A three-helix minibinder against lumazine synthase

The starting design was a 77-residue minibinder directed at 6,7-dimethyl-8-ribityllumazine synthase from Candidatus Magasanikbacteria.

Target sequence: MKNNEYNFEPFDASKYRVGIVCARFNNEFTDKILDSAVSELKKYKISADKIDIKYVAGSVEILIVLQKLAKTKKYNCLLAVGAVIRGQTDHYGYVCKIVCEGVLRVMLDYSLPIGFAVLTVQNKKLAKSRISIGAQAVTATMQNINILGK

Starting binder: QSEVDILIAFLQSQMAAGQYNFANFQLYARAIKILEELAKEADPEERKRIEAALAQFKDYLPYLAKQISEDDDDDDQ

The two are predicted to dock like this:
Amino acid sequence: MKNNEYNFEPFDASKYRVGIVCARFNNEFTDKILDSAVSELKKYKISADKIDIKYVAGSVEILIVLQKLAKTKKYNCLLAVGAVIRGQTDHYGYVCKIVCEGVLRVMLDYSLPIGFAVLTVQNKKLAKSRISIGAQAVTATMQNINILGK
Amino acid sequence: QSEVDILIAFLQSQMAAGQYNFANFQLYARAIKILEELAKEADPEERKRIEAALAQFKDYLPYLAKQISEDDDDDDQ
Repeated sequence: MKNNEYNFEPFDASKYRVGIVCARFNNEFTDKILDSAVSELKKYKISADKIDIKYVAGSVEILIVLQKLAKTKKYNCLLAVGAVIRGQTDHYGYVCKIVCEGVLRVMLDYSLPIGFAVLTVQNKKLAKSRISIGAQAVTATMQNINILGK
Repeated sequence: QSEVDILIAFLQSQMAAGQYNFANFQLYARAIKILEELAKEADPEERKRIEAALAQFKDYLPYLAKQISEDDDDDDQ
């Protein structure tokens, strides 16, 4: 780390409430990504009773539930958990673009950090090897909160 | 918290966390585009701040593209 504004060590976020929206499609991977994210949140002292998890059918459906959770104003951050694997749909690039643009829209509309744990890979072998995206998204989100002074 | 502040903090946090996949590249590129649009309407002081941040993030994009290319090589195996 060459920027000392970032603290890679977990800080005490025990008062934080986190909302997670997790896609059921490709659940053999999204369940593991979710576990990775929850395990990382615990390092910030965020207990299970402060983590609300909502399930949706697919990665595109994440967006409207993210917006619904953002409107409650009870969360310090949200996480989007999903997996989009090329070849499972003729719309791979379209799905990836929609999800990315939608997450940014909700972040800006509600001034709310959103961790991006939507895996976009060419095949299931890569999906299996990259479930740590869940923990990485938590780290990025906690750093985002820290930078914004929230 | 302005949209400029949110986008800069977002990009900084993503760079620090090292998230390297295709959707992250699309996400970073889109965030940069929004910052460029905001710079066009910003007063001179804010525009300087945005442009300085953009220079840092644009230097990051080739690094990210390289990481994604290496992942694609693994994908072919």

All structures and binding effects here were computed, not measured, and may be mistaken. The binder's first two helices lay across a hydrophobic patch formed by target Leu104, Met107, Leu108 and Phe116. The loop between them hydrogen-bonded to target Phe116 and Thr120, and the acidic end of the third helix reached target Arg130. Each new design carried binder mutations made in the template, the best design up to that point.

Leu7Gln/Arg30Glu was predicted to be very harmful, and no reliable pose emerged. Binder Leu7 had rested on target Leu108, and Arg30 on target Glu101 and Leu104. Lost hydrophobic contact or repulsion between glutamates could each have been responsible.

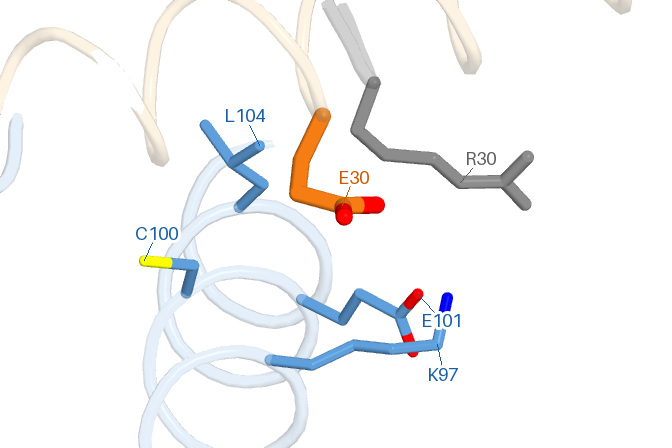
Arg30Glu near target Lys97, Cys100, Glu101 and Leu104, with the old side chain gray, the new one orange and target residues blue. Each close-up shows one of several predicted models, with close polar atoms joined by dashes; some don't hold up in repeat predictions, and the text doesn't count them.

Ala9Leu/Gln19Asn came out far behind in the prediction, also without a dependable pose. Binder Ala9 had sat against target Ile147 and Leu148, while Gln19 had bonded to the backbone of target Phe116. Leucine may have crowded its site, or the shorter asparagine may have fallen short of its partner.

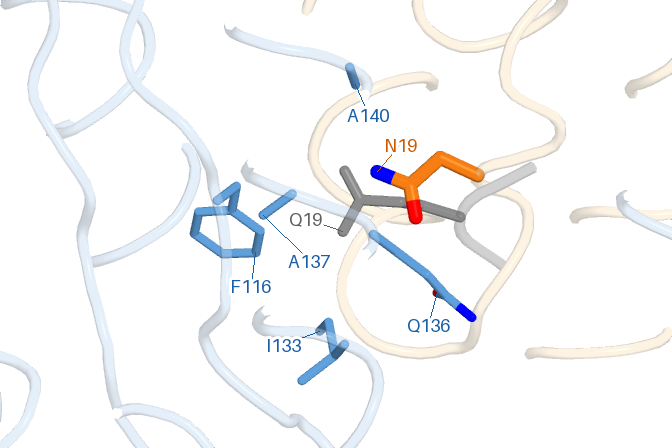
Gln19Asn with target Phe116, Ile133, Gln136, Ala137 and Ala140.

With Ser13Asp/Ile34Tyr, predicted binding was much weaker and the pose uncertain. Binder Ser13 had bonded to the backbone of target Ala140, where a charged aspartate might be costly to bury. Ile34 had only grazed target Leu108, but tyrosine's bulk could also have mattered.

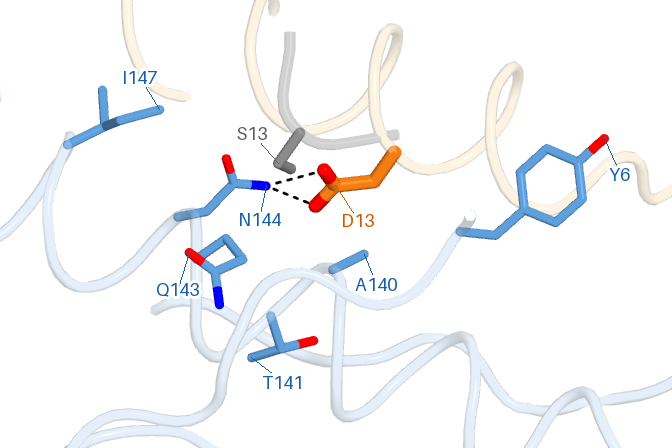
Ser13Asp among target Tyr6, Ala140, Gln143, Asn144 and Ile147.

Gly18Pro was predicted to be helpful and entered the template. Both residues merely brushed target Gln136, so the benefit probably came from proline stiffening the loop. Nearby, binder Asn21 gained a hydrogen bond to the backbone of target Val118 and Ala17 reached target Thr139, although Ser13 lost its bond to target Ala140.

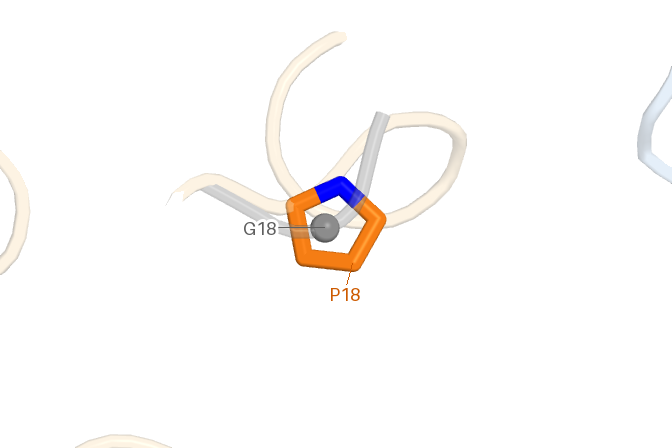
Gly18Pro, with no target residue close enough to be drawn.

Asn24Gln came out behind in the prediction. The binder's asparagine had lightly touched target Phe116 and Ile133, and glutamine touched only the former. Binder Ile6 and Gln19 also lost contact with target Leu148 and Ala137, respectively, hinting that the longer side chain disturbed the overall fit.

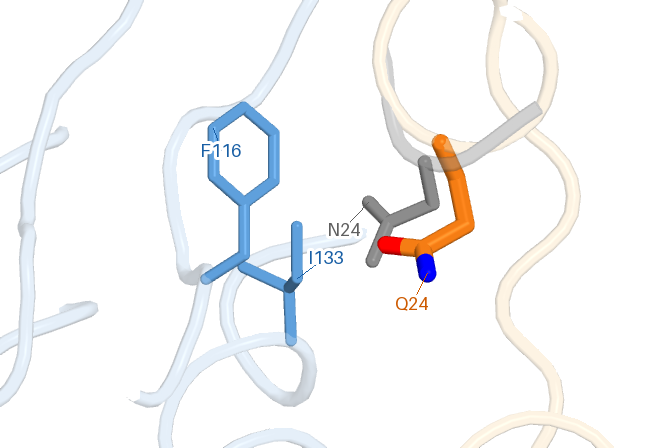
Asn24Gln beside target Phe116 and Ile133.

Predicted binding was far weaker with Ala9Phe. The ring met target Ile147 and Leu148 just as alanine had, while binder Ile6 lost target Leu148. Together with the earlier leucine design, this suggested a space suited to a methyl group, where extra hydrophobic bulk got in the way.

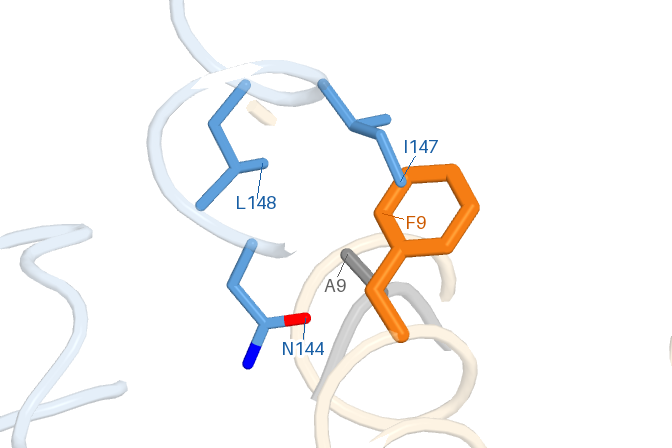
Ala9Phe against target Asn144, Ile147 and Leu148.

Asn21Gly/Asp59Pro was predicted to be harmful. Binder Asn21 had hydrogen-bonded to target Val118 and Thr120 and leaned on Leu119 and Ile133; glycine kept none of this. That loss was a likely cause, though proline at position 59, away from the target, could have distorted the third helix.

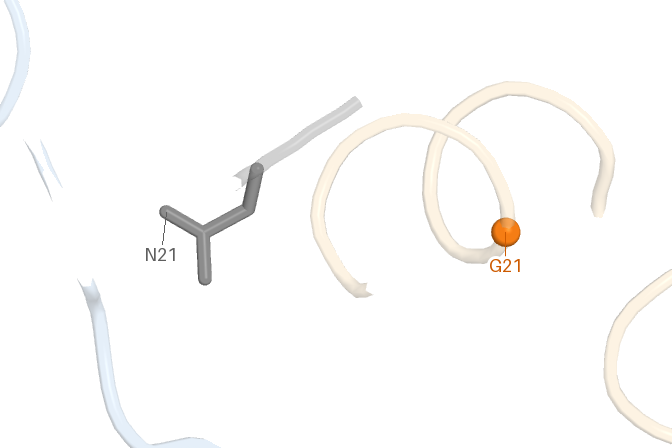
Asn21Gly, with the old binder laid onto the new pose and no target residue close enough to be drawn.

Leu27Ile/Lys33Glu came out ahead in the prediction, and both mutations were carried forward. Isoleucine retained leucine's contacts with target Cys100, Leu104 and Phe116 and added Val103, so its branching may have filled the patch better. Binder position 33 made no lasting target contact, though its charge reversal could have contributed. Binder Asp71 also gained a salt bridge to target Lys2.

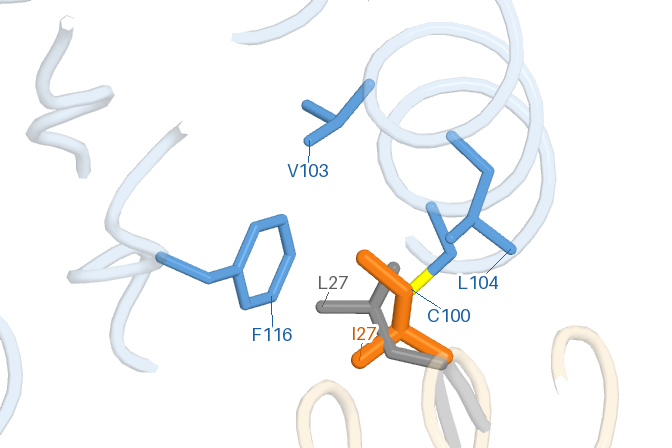
Leu27Ile with target Cys100, Val103, Leu104 and Phe116.

Phe10Met/Ala23Phe weakened predicted binding. Methionine kept the contacts of binder Phe10 with target Leu104 and Met107. Phenylalanine at position 23 still met target Phe116 but lost alanine's packing and backbone hydrogen bond with target Thr120. The pose shifted, perhaps to make room for the ring, although the mutations were not tested separately.

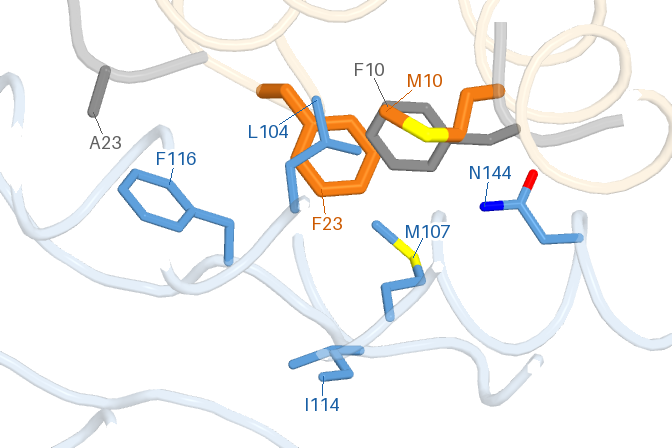
Ala23Phe and Phe10Met near target Leu104, Met107, Ile114, Phe116 and Asn144, with the old binder laid onto the new pose.

Ile6Met/Ala23Gly was predicted to be harmless but no improvement, so the template stood. Methionine exchanged target Leu108 for Leu112 while keeping Ser111 and Leu148. Glycine gave up alanine's packing but preserved the backbone bond to target Thr120, suggesting that a small residue sufficed there.

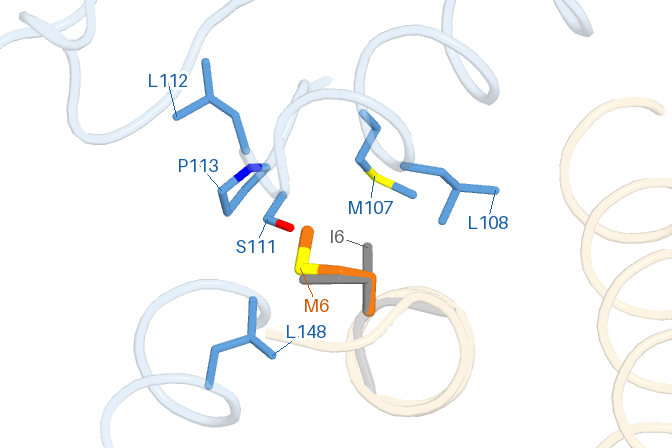
Ile6Met among target Met107, Leu108, Ser111, Leu112, Pro113 and Leu148.

Ile6Lys/Gln26Ala fell far behind in the prediction. Lysine formed hydrogen bonds to target Ser111 and the backbone of Leu108, but lost Leu148, and binder Glu3 and Ile34 came away from target Leu108. Binder position 26 only skimmed the target with either residue. New hydrogen bonds may have been poor compensation for placing a charge among leucines.

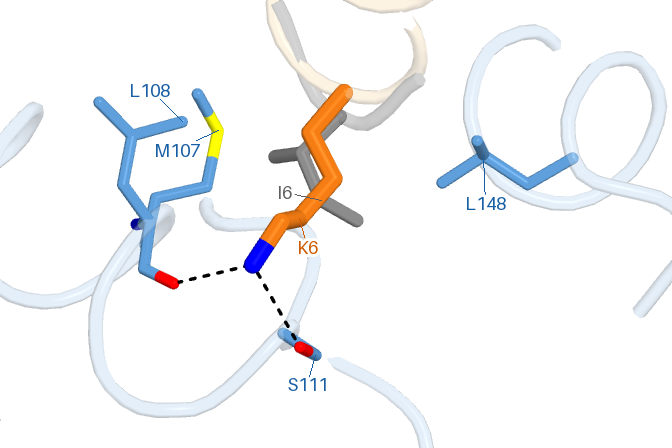
Ile6Lys beside target Met107, Leu108, Ser111 and Leu148.

Phe22Val/Asp75Asn left predicted binding about the same and was not kept. Valine lost the backbone bond that binder Phe22 had made to target Thr120. Asparagine at position 75 gave up a salt bridge to target Arg130, but stayed on Leu126 and bonded through its backbone to Lys125. Neither lost interaction appeared essential.

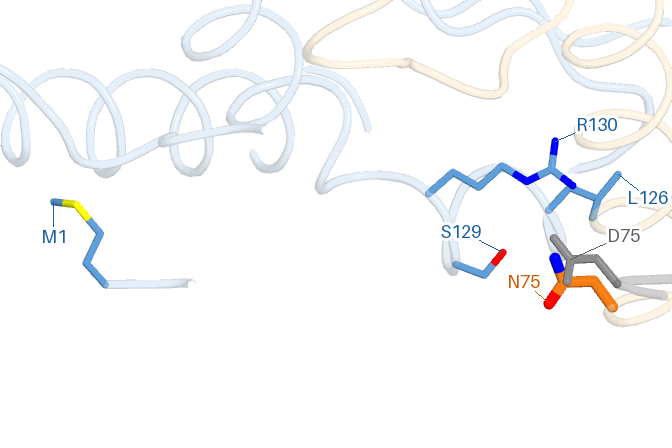
Asp75Asn near target Met1, Leu126, Ser129 and Arg130.

Tyr20Glu/Ile27Leu was predicted to be harmful. Binder Tyr20 had hydrogen-bonded to target Glu5, whereas glutamate only brushed target Arg130. Restoring leucine at position 27 removed the contact with target Val103. This fitted a preference for isoleucine, though the tyrosine's loss might equally have explained it.

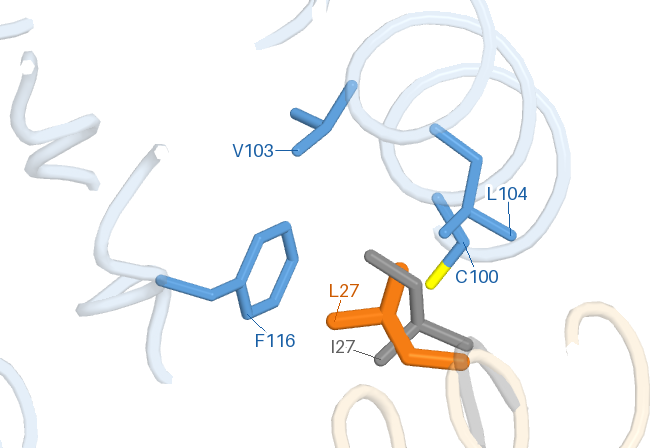
Ile27Leu with target Cys100, Val103, Leu104 and Phe116.

For Asn24Gln/Arg30Tyr, predicted binding was much weaker. Glutamine made no lasting target contact, and tyrosine lay on target Glu101 and Leu104 without arginine's salt bridge to Glu101. Since Asn24Gln alone had cost less in an earlier template, losing the charge pair probably added to the damage.

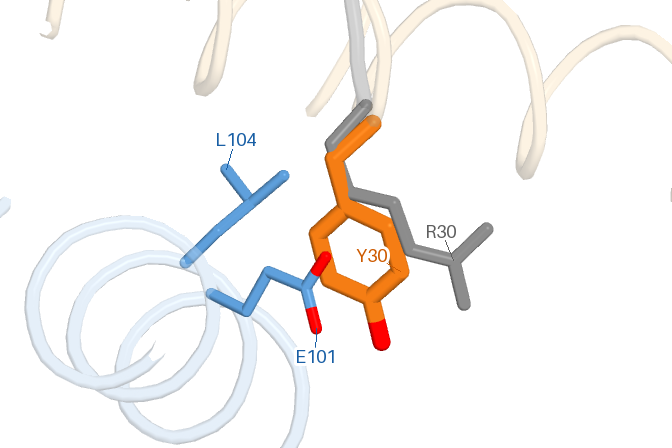
Arg30Tyr against target Glu101 and Leu104.

Ile6Met/Gln19Thr gave stronger predicted binding and became the template. Methionine again reached target Leu112. Threonine replaced glutamine's bond to the backbone of target Phe116 with one to Gln136, and rested on Ile133. The earlier neutral result with Ile6Met pointed toward threonine, but Ala23Gly could have masked a benefit from methionine in that design.

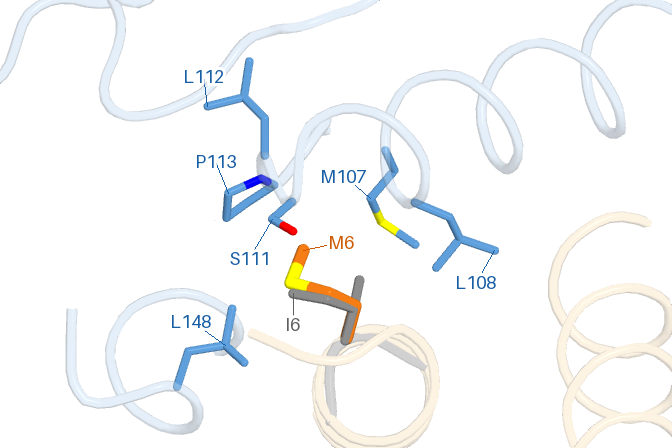
Ile6Met with target Met107, Leu108, Ser111, Leu112, Pro113 and Leu148.

Ala9Tyr/Pro18Gln was predicted to be very harmful. Tyrosine touched the same target residues as alanine, Ile147 and Leu148, while binder Ser13 lost target Gln143 and Glu3 lost its salt bridge to target Arg105. Glutamine, like proline, only grazed target Gln136. Crowding at position 9 and a looser loop were both plausible causes.

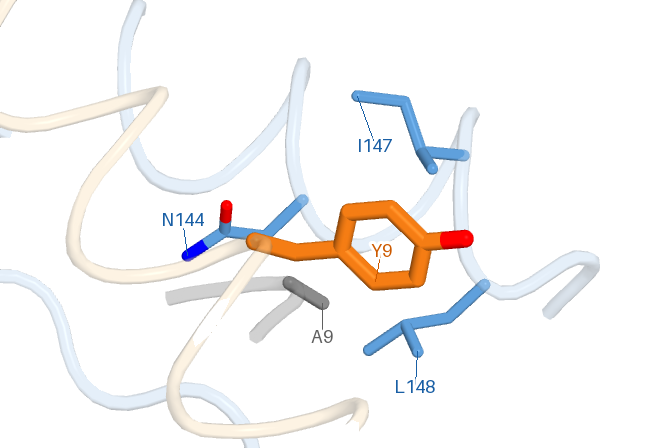
Ala9Tyr against target Asn144, Ile147 and Leu148.

The best design overall carried Ile6Met/Gly18Pro/Gln19Thr/Leu27Ile/Lys33Glu. It came out far ahead of the start in the prediction, with a confidently modelled interface.

Final binder: QSEVDMLIAFLQSQMAAPTYNFANFQIYARAIEILEELAKEADPEERKRIEAALAQFKDYLPYLAKQISEDDDDDDQ

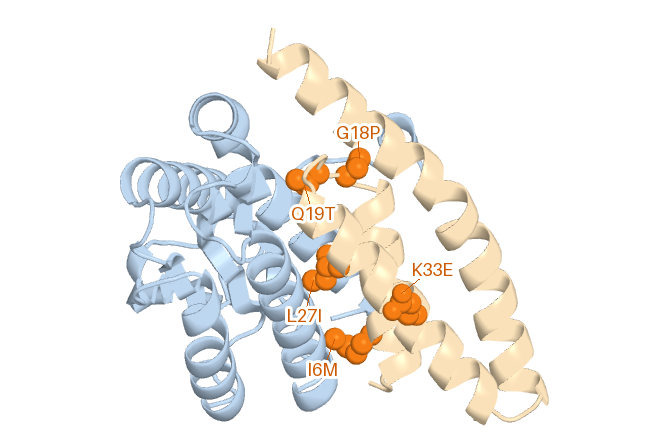
The final complex, with the target pale blue, the binder pale orange and side chains that differ from the start as orange spheres.

The predictions favored a hydrophobic core of binder Met6, Leu7, Phe10 and Ile27 spread over target Val103, Leu104, Met107, Leu108, Leu112 and Phe116, with small residues at binder positions 9, 13 and 23. In the loop they favored a rigid Pro18, Thr19 bonding to target Gln136, and Asn21 bonding to target Val118 and Thr120. Alongside the core they favored a positive Arg30 opposite target Glu101, and asparagine over glutamine at binder position 24. The clearest thing to avoid was bulk at binder position 9. On evidence from paired mutations only, the predictions also disfavored charge at binder positions 6 and 13, a polar residue at 7, a ring at 23, and loss of the Asn21 side chain.